# Reworking a Nanobody Interface on a CBS Domain-Containing Protein

The target was a CBS domain-containing protein from Archaeoglobi, and the sequence shown may be one domain of it. The binder was a nanobody, a single-domain antibody that contacts its target mainly through three loops, CDR1 to CDR3.

Target sequence: MRVEEIMNKRVEFVGPDITVLEVIEKIVNKRIRVVVVRFKEGEYGVITIRDIVFKCLAKGADPEAMKAHEIASKPIIAVEKGTSLKDLISIMERSKISNVFVKEGDKIIGYVSLTEVIAGYLIGRLL

Starting nanobody sequence: EVQLVESGGGLVQAGGSLRLSCVASGIDIDGLLMAWYRQPPGNERDWVATIAADVKQYADSVKGRFTVSRDNAKNTLYLQMNSLEPEDTATYYCWDNLADIWGQGTLVTVSS

Modelled complex:
């Protein structure tokens, strides 16, 4: 089973200078769980719901004043389309991370979280 | 107590090479998501390179010139910097995702 067969394709891209409030609105209105921040040519970061809560709201910061780049995690980990689910799980376990992006060339085409992994396990049992 | 200590910075001529080291203590770095960042004088901290398991990723500005690697036996992360340019002048920082800690930084100055 390949990562692109189970990945979440709902990837929202934003610039680094939009407000955290705008990121919150995208997450809520589009029912997504992550937002990818595009900084410079080929440089990406990620904002999760956890980032918003703990880096902005818990600190009492104003989401209308705070910018996406201030809470984004800059190293995203991406694997090529065609990577096996087994190899992706190994990366997650060894690196202690729970989100891995999927790329095709220089383009981010989706992501795999622990949710996608367990759903993919069930799909693999049925096939 | 987890610590990261960078070393290997210095003054180098444009076109030269330098290898930075980040020695970790209090944590086993085998496989961990770690990264190099740099802060040019008077500017914000920029991402340079990431390693996670066997996956290595680079900022576009350093691709083909810089290589991140790690030596698990020495518990050390490396940044090999080749074909250095004056724009690479910065304080370089090592970062570990699991402990969410930074080293003190090591200064690299590239003269033209």
């Amino acid at each position: 089973m390949r990562v692109e067969e189970i990945m979440n394709k709902r990837v929202e891209f934003v610039g680094p200078d939009i407000t955290v409030l705008e990121v919150i609105e995208k997450i809520v209105n589009k029912r997504i769980r992550v937002v990818v921040v595009r900084f410079k040519e080929g440089e990406y970061g990620v904002i999760t719901i956890r980032d918003i809560v703990f880096k902005c709201l818990a600190k009492g910061a104003d989401p209308e004043a705070m910018k996406a780049h201030e809470i984004a995690s800059k190293p995203i980990i991406a694997v090529e389309k065609g990577t096996s689910l087994k190899d992706l799980i190994s990366i997650m376990e060894r690196s202690k991370i729970s989100n891995v992006f999927v790329k095709e060339g220089d383009k981010i085409i989706g992501y795999v979280s622990l949710t996608e992994v367990i759903a993919g396990y069930l799909i693999g049992r049925l096939l | 107590e987890v610590q990261l200590v960078e070393s290997g910075g210095g003054l180098v001529q444009a076109g030269g090479s330098l290898r930075l080291s980040c020695v970790a203590s209090g944590i086993d770095i085998d496989g961990l998501l770690m990264a190099w960042y740099r802060q040019p004088p008077g500017n914000e901290r920029d991402w340079v390179a990431t390693i996670a398991a066997d996956v290595k990723q680079y900022a576009d500005s350093v691709k083909g010139r810089f290589t991140v690697s790690r030596d698990n036996a020495k518990n050390t992360l490396y940044l090999q910097m080749n074909s250095l340019e004056p724009e690479d002048t910065a304080t370089y920082y090592c970062w570990d995702n699991l402990a969410d800690i930074w080293g003190q930084g090591t200064l690299v100055t590239v003269s033209s």

Residues are numbered sequentially along each chain, so the nanobody numbers do not follow an antibody numbering scheme. Every structure and outcome described here was computed, not measured in the laboratory.

## The site and the starting interface

The target site combined three kinds of surface. Pro75, Ile76, Ile77, Ala78 and Ile91 offered mostly nonpolar surface, Arg94 and Lys96 carried positive charge, and Glu41 and Glu43 carried negative charge. Ser95 added a polar group.

In the starting model, the nanobody's CDR1 contributed Leu33, which lay against target Ile77 and Ile97, and Gly31, whose backbone hydrogen-bonded to Ser95. In CDR2, Thr50 rested on Pro75, Ala52 on Ile77, Ala53 on Ile91 and Arg94, and Val55 on Ile91. Asp54 formed a salt bridge with Arg94, and the Gln57 side chain hydrogen-bonded to the backbone of Ile76 and Ala78. In CDR3, Trp95 covered Pro75 and Leu98 lay along Lys96. From the framework, Trp47 met Glu43 and Pro75, while Asp46 paired with Lys40.

Each variant below is compared with the parent sequence, meaning the best design up to that point.

## Ala53Val + Gln57Met

Both substitutions fell in CDR2. Ala53 touched target Ile91 and Arg94, and its backbone hydrogen-bonded to Ser95. Gln57 lay against Ile77 and hydrogen-bonded to the backbone of Ile76 and Ala78.

Predicted affinity rose, and this variant became the parent sequence. Val53 kept its contacts with Ile91 and Arg94 but lost the bond to Ser95. Met57 lay against Ile77 and Ala78 without the hydrogen bonds. Elsewhere, Asp30 replaced Asp54 as the salt-bridge partner of Arg94, and Lys63 paired with target Asp106. Added nonpolar surface may have helped, but the two substitutions were not separated.

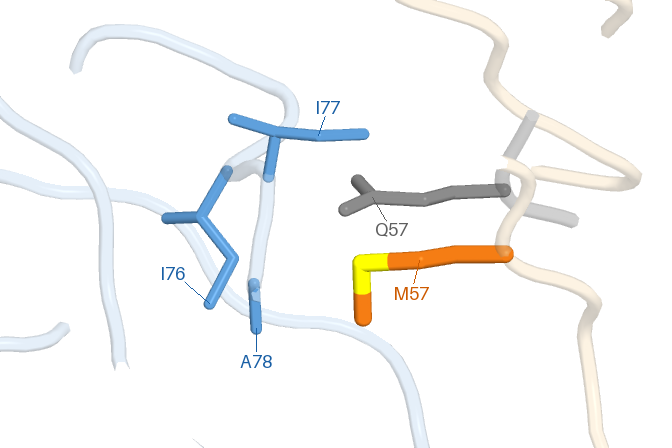
Close-up of Gln57Met with target Ile76, Ile77 and Ala78; the old side chain is gray, the new one orange and the target's residues blue. The close-ups each come from a single predicted structure, whose polar contacts are dashed; a bond that most other predictions lack is treated as absent in the text.

## Asp30Ile + Ala52Gly

Asp30, in CDR1, held the salt bridge with target Arg94. Ala52, in CDR2, lay against Ile77. This variant replaced a charged side chain with a nonpolar one and removed the only side-chain carbon at position 52.

It was expected to be a far weaker binder, and the parent sequence was kept. The model gave no dependable placement on the target, so there were no new contacts to read. Isoleucine cannot pair with arginine's charge, which probably contributed, but the share due to Gly52 was unknown.

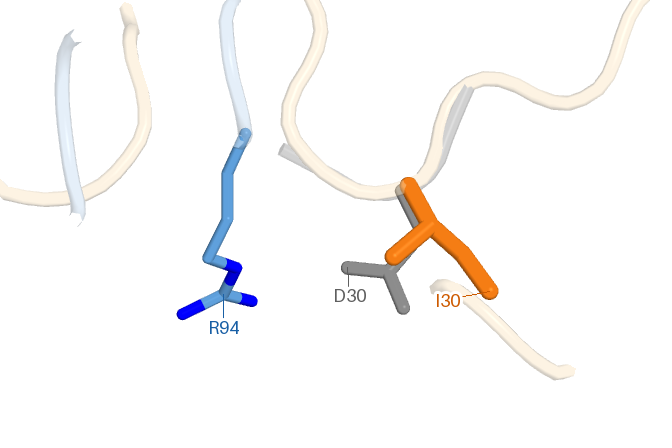
Close-up of Asp30Ile, laid onto the parent's pose, with target Arg94.

## Asn97Arg

Asn97, in CDR3, made only slight contact with target Ile97. Arginine is longer and positively charged.

Predicted affinity rose, and Arg97 was carried forward. The new side chain made light contact with target Lys96 as well as Ile97, and the backbone of Ser61 gained a hydrogen bond to Glu41. Attraction between charges cannot explain an arginine beside a lysine. Arginine's greater reach may have mattered, but the contacts did not fully account for the gain.

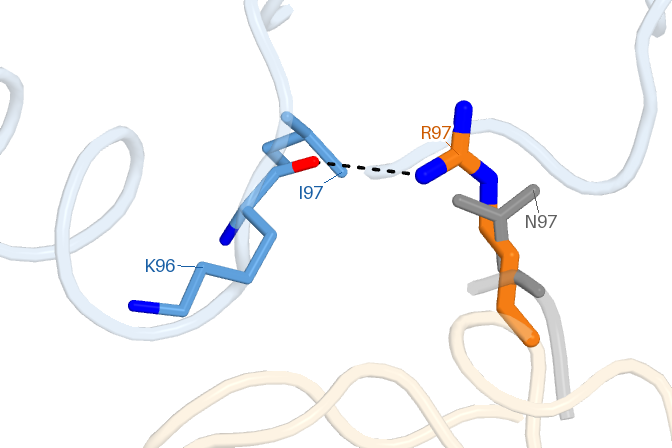
Close-up of Asn97Arg with target Lys96 and Ile97.

## Leu32Gln

Leu32, in CDR1, made light contact with target Arg94, Ser95 and Lys96. Glutamine is similar in size but polar.

Predicted affinity fell sharply, and the parent sequence stayed in place. The nanobody could no longer be placed with confidence. The loss of nonpolar character is a plausible cause, though the modest contacts of Leu32 would not by themselves have suggested so large an effect.

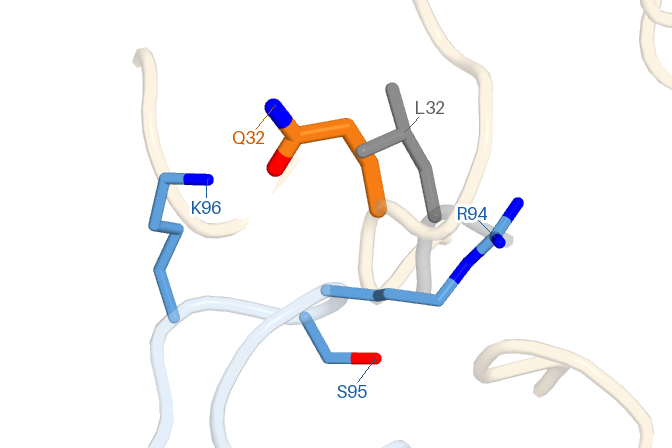
Close-up of Leu32Gln with target Arg94, Ser95 and Lys96.

## Leu32Trp

The same leucine, with the same light contacts to Arg94, Ser95 and Lys96, was exchanged for tryptophan, which is much larger and aromatic.

This variant too was expected to be a far weaker binder, and Leu32 was retained. No reliable arrangement emerged from the prediction. Tryptophan is largely nonpolar, so polarity alone could not explain the sensitivity of this position; its bulk may have been too great.

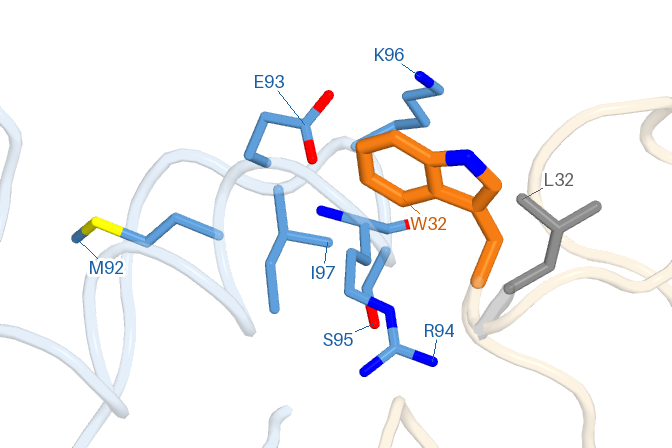
Close-up of Leu32Trp, laid onto the parent's pose, with target Met92, Glu93, Arg94, Ser95, Lys96 and Ile97.

## Leu33Tyr

Leu33, next along CDR1, lay against target Ile77. Tyrosine is larger, aromatic and carries a hydroxyl group.

The computed result was a large loss of affinity, and the parent sequence was unchanged. With no trustworthy pose, the new contacts could not be described. The likely problem was a bulkier, more polar side chain where a compact nonpolar one had met isoleucine.

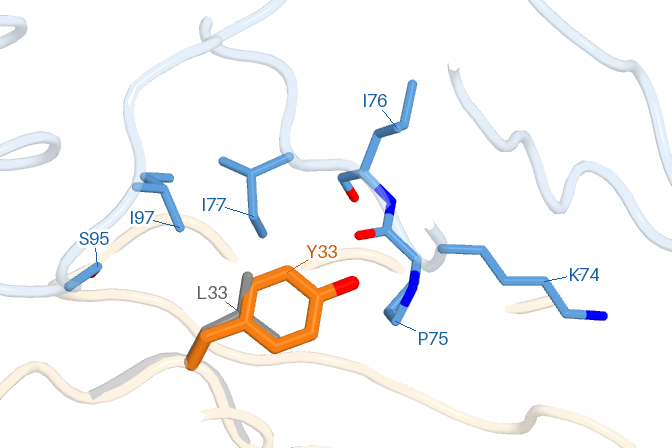
Close-up of Leu33Tyr, laid onto the parent's pose, with target Lys74, Pro75, Ile76, Ile77, Ser95 and Ile97.

## Lys56His + Leu98Tyr

Lys56, in CDR2, was in slight contact with target Lys103. Leu98, in CDR3, lay along Lys96. The variant introduced a ring at each position.

It was expected to bind far more weakly, so neither substitution was kept. The predicted complex lost its defined placement. Tyrosine's bulk at position 98 may have been harmful, but the pair was tested only together, and the fault could not be assigned.

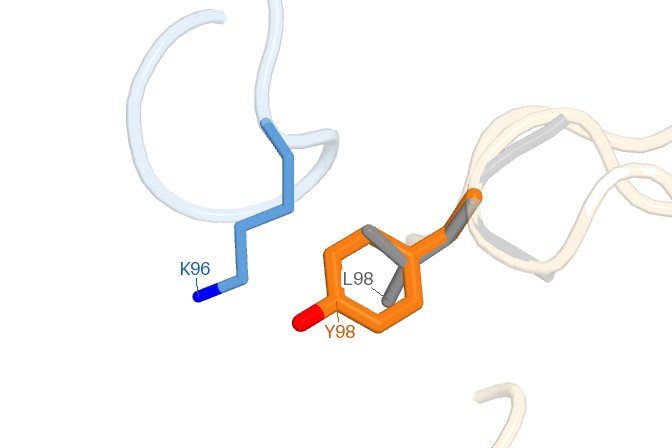
Close-up of Leu98Tyr, laid onto the parent's pose, with target Lys96.

## Met57Phe

Met57, in CDR2, lay against target Ile77 and Ala78. Phenylalanine is also nonpolar, but its side chain is a rigid aromatic ring.

Predicted affinity dropped steeply, and Met57 remained in the parent sequence. The model did not settle on a binding position. Since both residues are nonpolar, the difference probably lay in shape: methionine is flexible, and the ring is not.

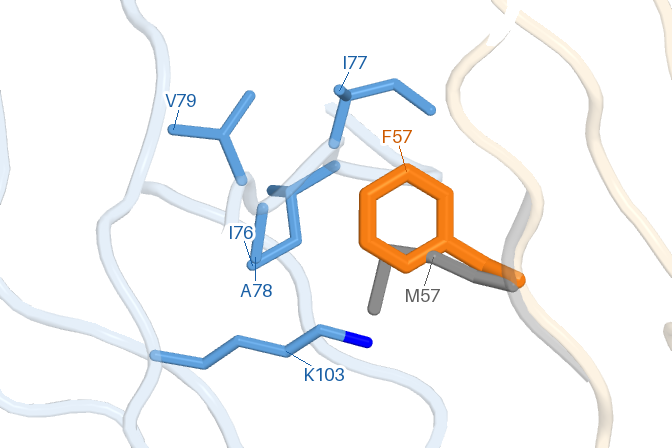
Close-up of Met57Phe, laid onto the parent's pose, with target Ile76, Ile77, Ala78, Val79 and Lys103.

## Leu32Asn + Leu98Asn

This variant placed asparagine at two leucine positions. Leu32 lightly touched target Arg94, Ser95 and Lys96, and Leu98 lay along Lys96.

It was expected to be a weaker binder, though the fall was less severe than with the other substitutions at position 32. The parent sequence was kept. Here the complex remained defined: Asn32 lightly touched Arg94 and Ser95, and Asn98 had only slight contact with Ser95 and Lys96. Shorter, polar side chains probably covered the target less well, but the two effects could not be separated.

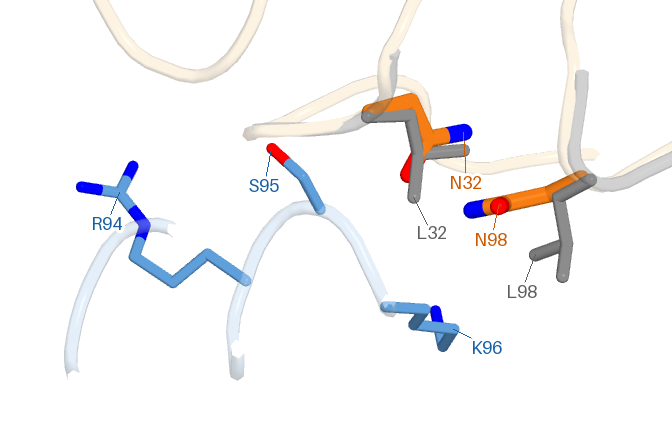
Close-up of Leu32Asn and Leu98Asn with target Arg94, Ser95 and Lys96.

## Asp30Gly

Asp30 formed the salt bridge with target Arg94. Glycine has no side chain, and this time nothing else was altered.

The predicted loss of affinity was large, and Asp30 stayed. The variant had no dependable pose. Losing the negative charge opposite Arg94 is the simplest explanation, although glycine can also make a loop more flexible. The result showed that a change at position 30 alone could be severely damaging in the model.

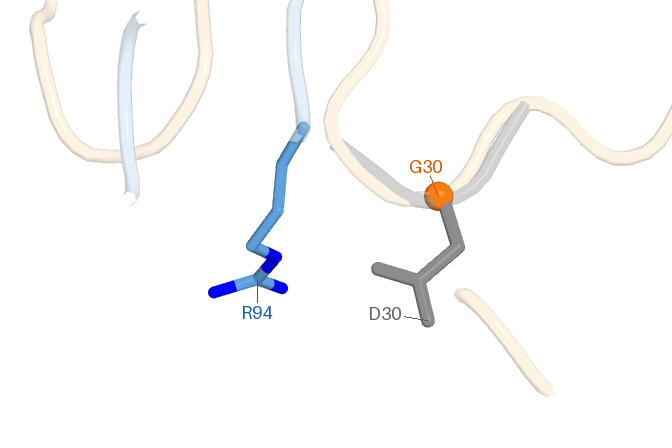
Close-up of Asp30Gly, laid onto the parent's pose, with target Arg94.

## Leu32Val

Leu32, still lightly touching target Arg94, Ser95 and Lys96, was replaced by valine, a slightly smaller nonpolar residue.

Even this conservative substitution was expected to give a far weaker binder, and the parent sequence did not change. Once again the placement was uncertain. Nonpolar character was evidently not sufficient at position 32, and leucine's particular size and shape may have mattered. Its few contacts did not explain why the effect was so large.

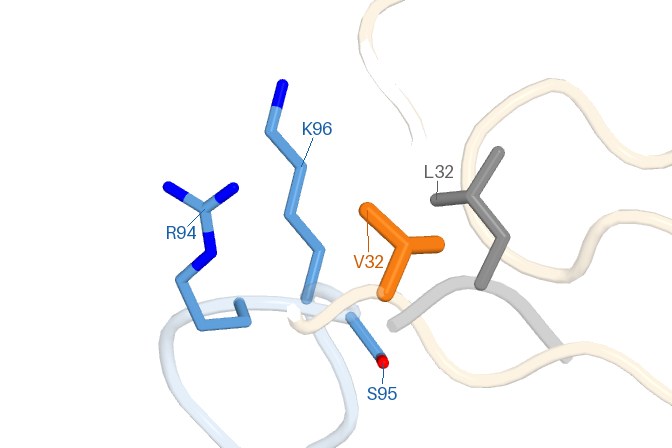
Close-up of Leu32Val with target Arg94, Ser95 and Lys96.

## Met57Gln + Leu98Asp

Met57 lay against target Ile77 and Ala78, and Leu98 along Lys96. The variant restored the original glutamine at position 57 and placed a negative charge at position 98.

Predicted affinity rose, and both substitutions entered the parent sequence. Gln57 regained its side-chain hydrogen bonds to the backbone of Ile76 and Ala78 while still touching Ile77. Asp98 stayed against Lys96 and formed a salt bridge with it. Thr50 lost its contact with Ile77, and Lys63 its pairing with Asp106. Opposite charges at Asp98 and Lys96 offer a sensible reason for the gain, but Gln57 may have contributed as much.

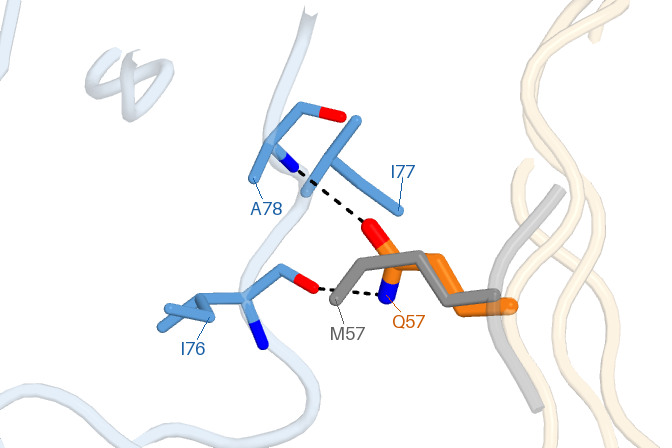
Close-up of Met57Gln with target Ile76, Ile77 and Ala78.

## Ala59Asn

Ala59, at the end of CDR2, lay against target Glu41. Asparagine is larger and able to hydrogen-bond.

The variant was expected to be a weaker binder, and Ala59 was kept. Asn59 did gain a hydrogen bond to Glu41 while staying against it, but the bond from the Ser61 backbone to the same glutamate disappeared. The larger side chain may have disturbed that neighboring contact, making the exchange a poor one.

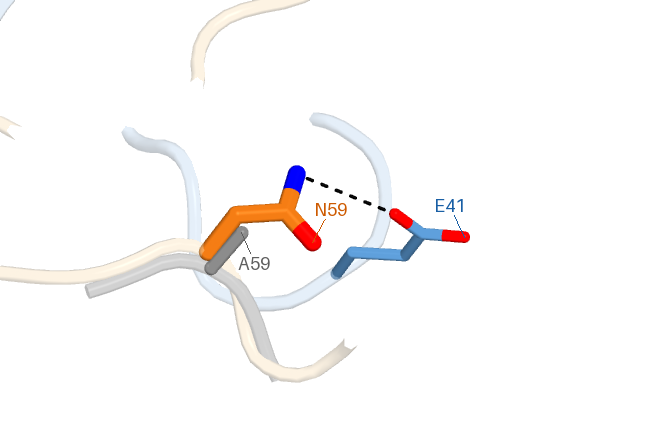
Close-up of Ala59Asn with target Glu41.

## Thr50Asn

Thr50, in CDR2, rested on target Pro75. Asparagine is slightly larger and carries an amide in place of threonine's hydroxyl and methyl groups.

Predicted affinity rose, and Asn50 joined the parent sequence. The new residue also rested on Pro75, with no other change in contacts. The model therefore favored asparagine without showing a clear reason.

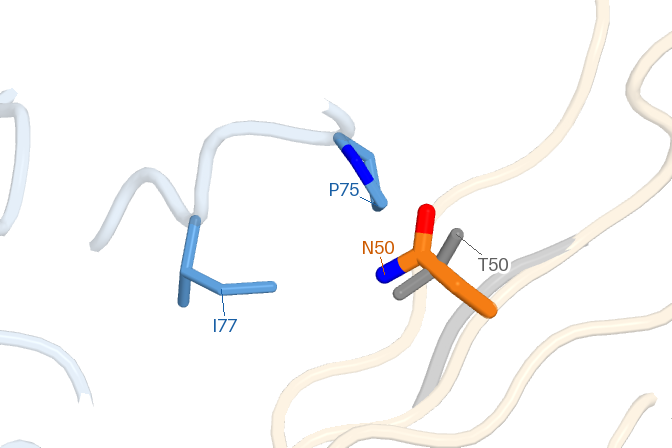
Close-up of Thr50Asn with target Pro75 and Ile77.

## Asn50Trp

Asn50, resting on target Pro75, was replaced by tryptophan, a far larger aromatic residue. Aromatic rings often sit well against proline.

Here the variant was expected to be a much weaker binder, and Asn50 was retained. The prediction no longer defined how the nanobody sat on the target. Tryptophan was probably too bulky for this position, whatever its general suitability for proline.

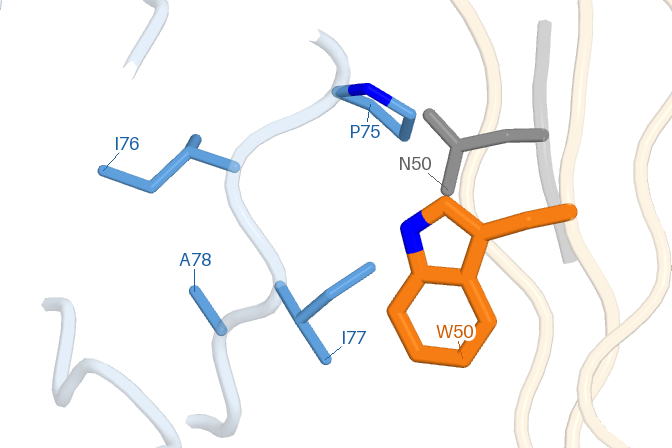
Close-up of Asn50Trp with target Pro75, Ile76, Ile77 and Ala78.

## Ala59Gly

Ala59 lay against target Glu41. Glycine removed its small side chain.

Predicted affinity was essentially unchanged, and the parent sequence, with Ala59, was kept. Gly59 made only slight contact with Glu41, while nanobody Trp47 gained contact with Glu41 and Gly42. Those new contacts may have offset the lost methyl group.

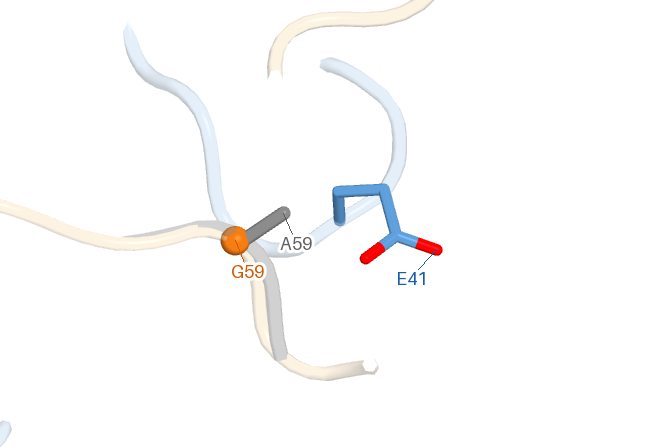
Close-up of Ala59Gly with target Glu41.

## Asn50Thr + Asp98Arg

Asn50 rested on target Pro75, and Asp98 both touched Lys96 and formed a salt bridge with it. This variant restored threonine at position 50 and reversed the charge at position 98.

It was expected to be a weaker binder, and the parent sequence stood. Thr50 still rested on Pro75. Arg98 still lay along Lys96, but the salt bridge was gone, as expected between two positive charges. Asn50Thr also undid a substitution that had raised predicted affinity by itself, so the loss could not be charged to Arg98 alone.

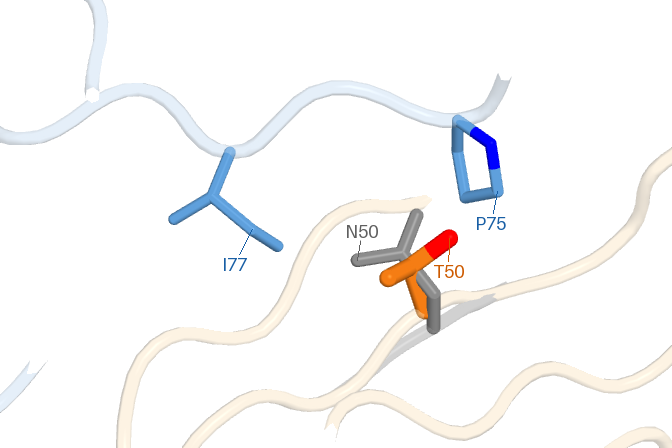
Close-up of Asn50Thr with target Pro75 and Ile77.

## Ala52Gly + Val53Ala

Ala52 lay against target Ile77, and Val53 against Ile91 and Arg94. Both CDR2 side chains were made smaller.

Predicted affinity fell heavily, and neither substitution was adopted. The complex had no well-defined placement. Lost nonpolar surface, or added flexibility from glycine, could be responsible. Ala53 had been present in the starting interface, which casts some suspicion on Gly52, but the variant did not separate them.

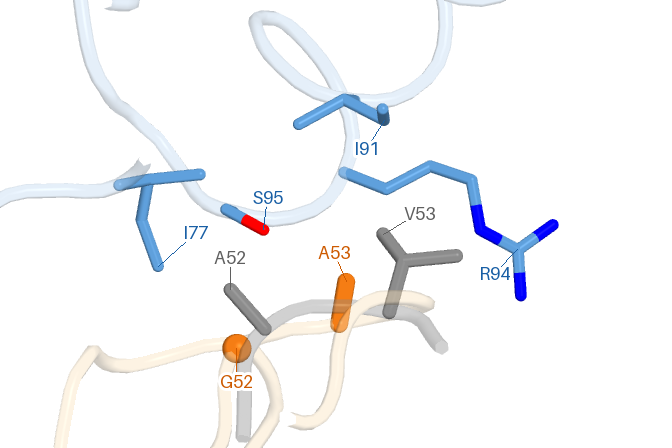
Close-up of Val53Ala and Ala52Gly with target Ile77, Ile91, Arg94 and Ser95.

## The resulting design

The best design was the Thr50Asn variant. It differed from the starting sequence by Thr50Asn, Ala53Val, Asn97Arg and Leu98Asp, and it was expected to be a far stronger binder than the start.

Final nanobody sequence: EVQLVESGGGLVQAGGSLRLSCVASGIDIDGLLMAWYRQPPGNERDWVANIAVDVKQYADSVKGRFTVSRDNAKNTLYLQMNSLEPEDTATYYCWDRDADIWGQGTLVTVSS

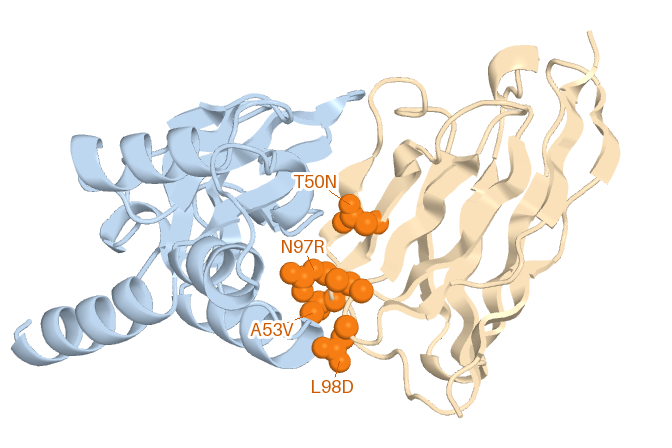
The whole final complex, with the target pale blue, the binder pale orange and the side chains that differ from the start shown as orange spheres.

## What this target wants from a binder

The predictions favored a nonpolar center flanked by well-matched charges. Leu33 and Ala52 met target Ile77, Trp95 and Asn50 met Pro75, and Val53 met Ile91 and Arg94. Compact side chains suited this region: tyrosine at position 33 and tryptophan at position 50 were both predicted to be very damaging. Asparagine was preferred to threonine at position 50, for no visible reason. Keeping Ala52 and Val53 was the safer choice, although neither was tested alone.

For the positive residues, the predictions favored acidic partners. Asp30 opposite Arg94 had the clearest support, since its removal alone was severely damaging. Asp98 opposite Lys96 was consistent with the same principle, but its benefit was never isolated.

Position 32 favored leucine: glutamine, tryptophan and valine were each predicted to be far worse, despite leucine's light contacts. Position 57 accepted glutamine, which bonded to the target backbone, or flexible methionine, but not rigid phenylalanine. Near Glu41, a small residue at position 59 was favored, with alanine and glycine about equal and asparagine worse. Arg97 was favored too, for reasons the contacts left largely open.

The main things to avoid, according to these predictions, were oversized aromatic residues at positions 32, 33, 50 and 57, and loss of the negative charge at position 30.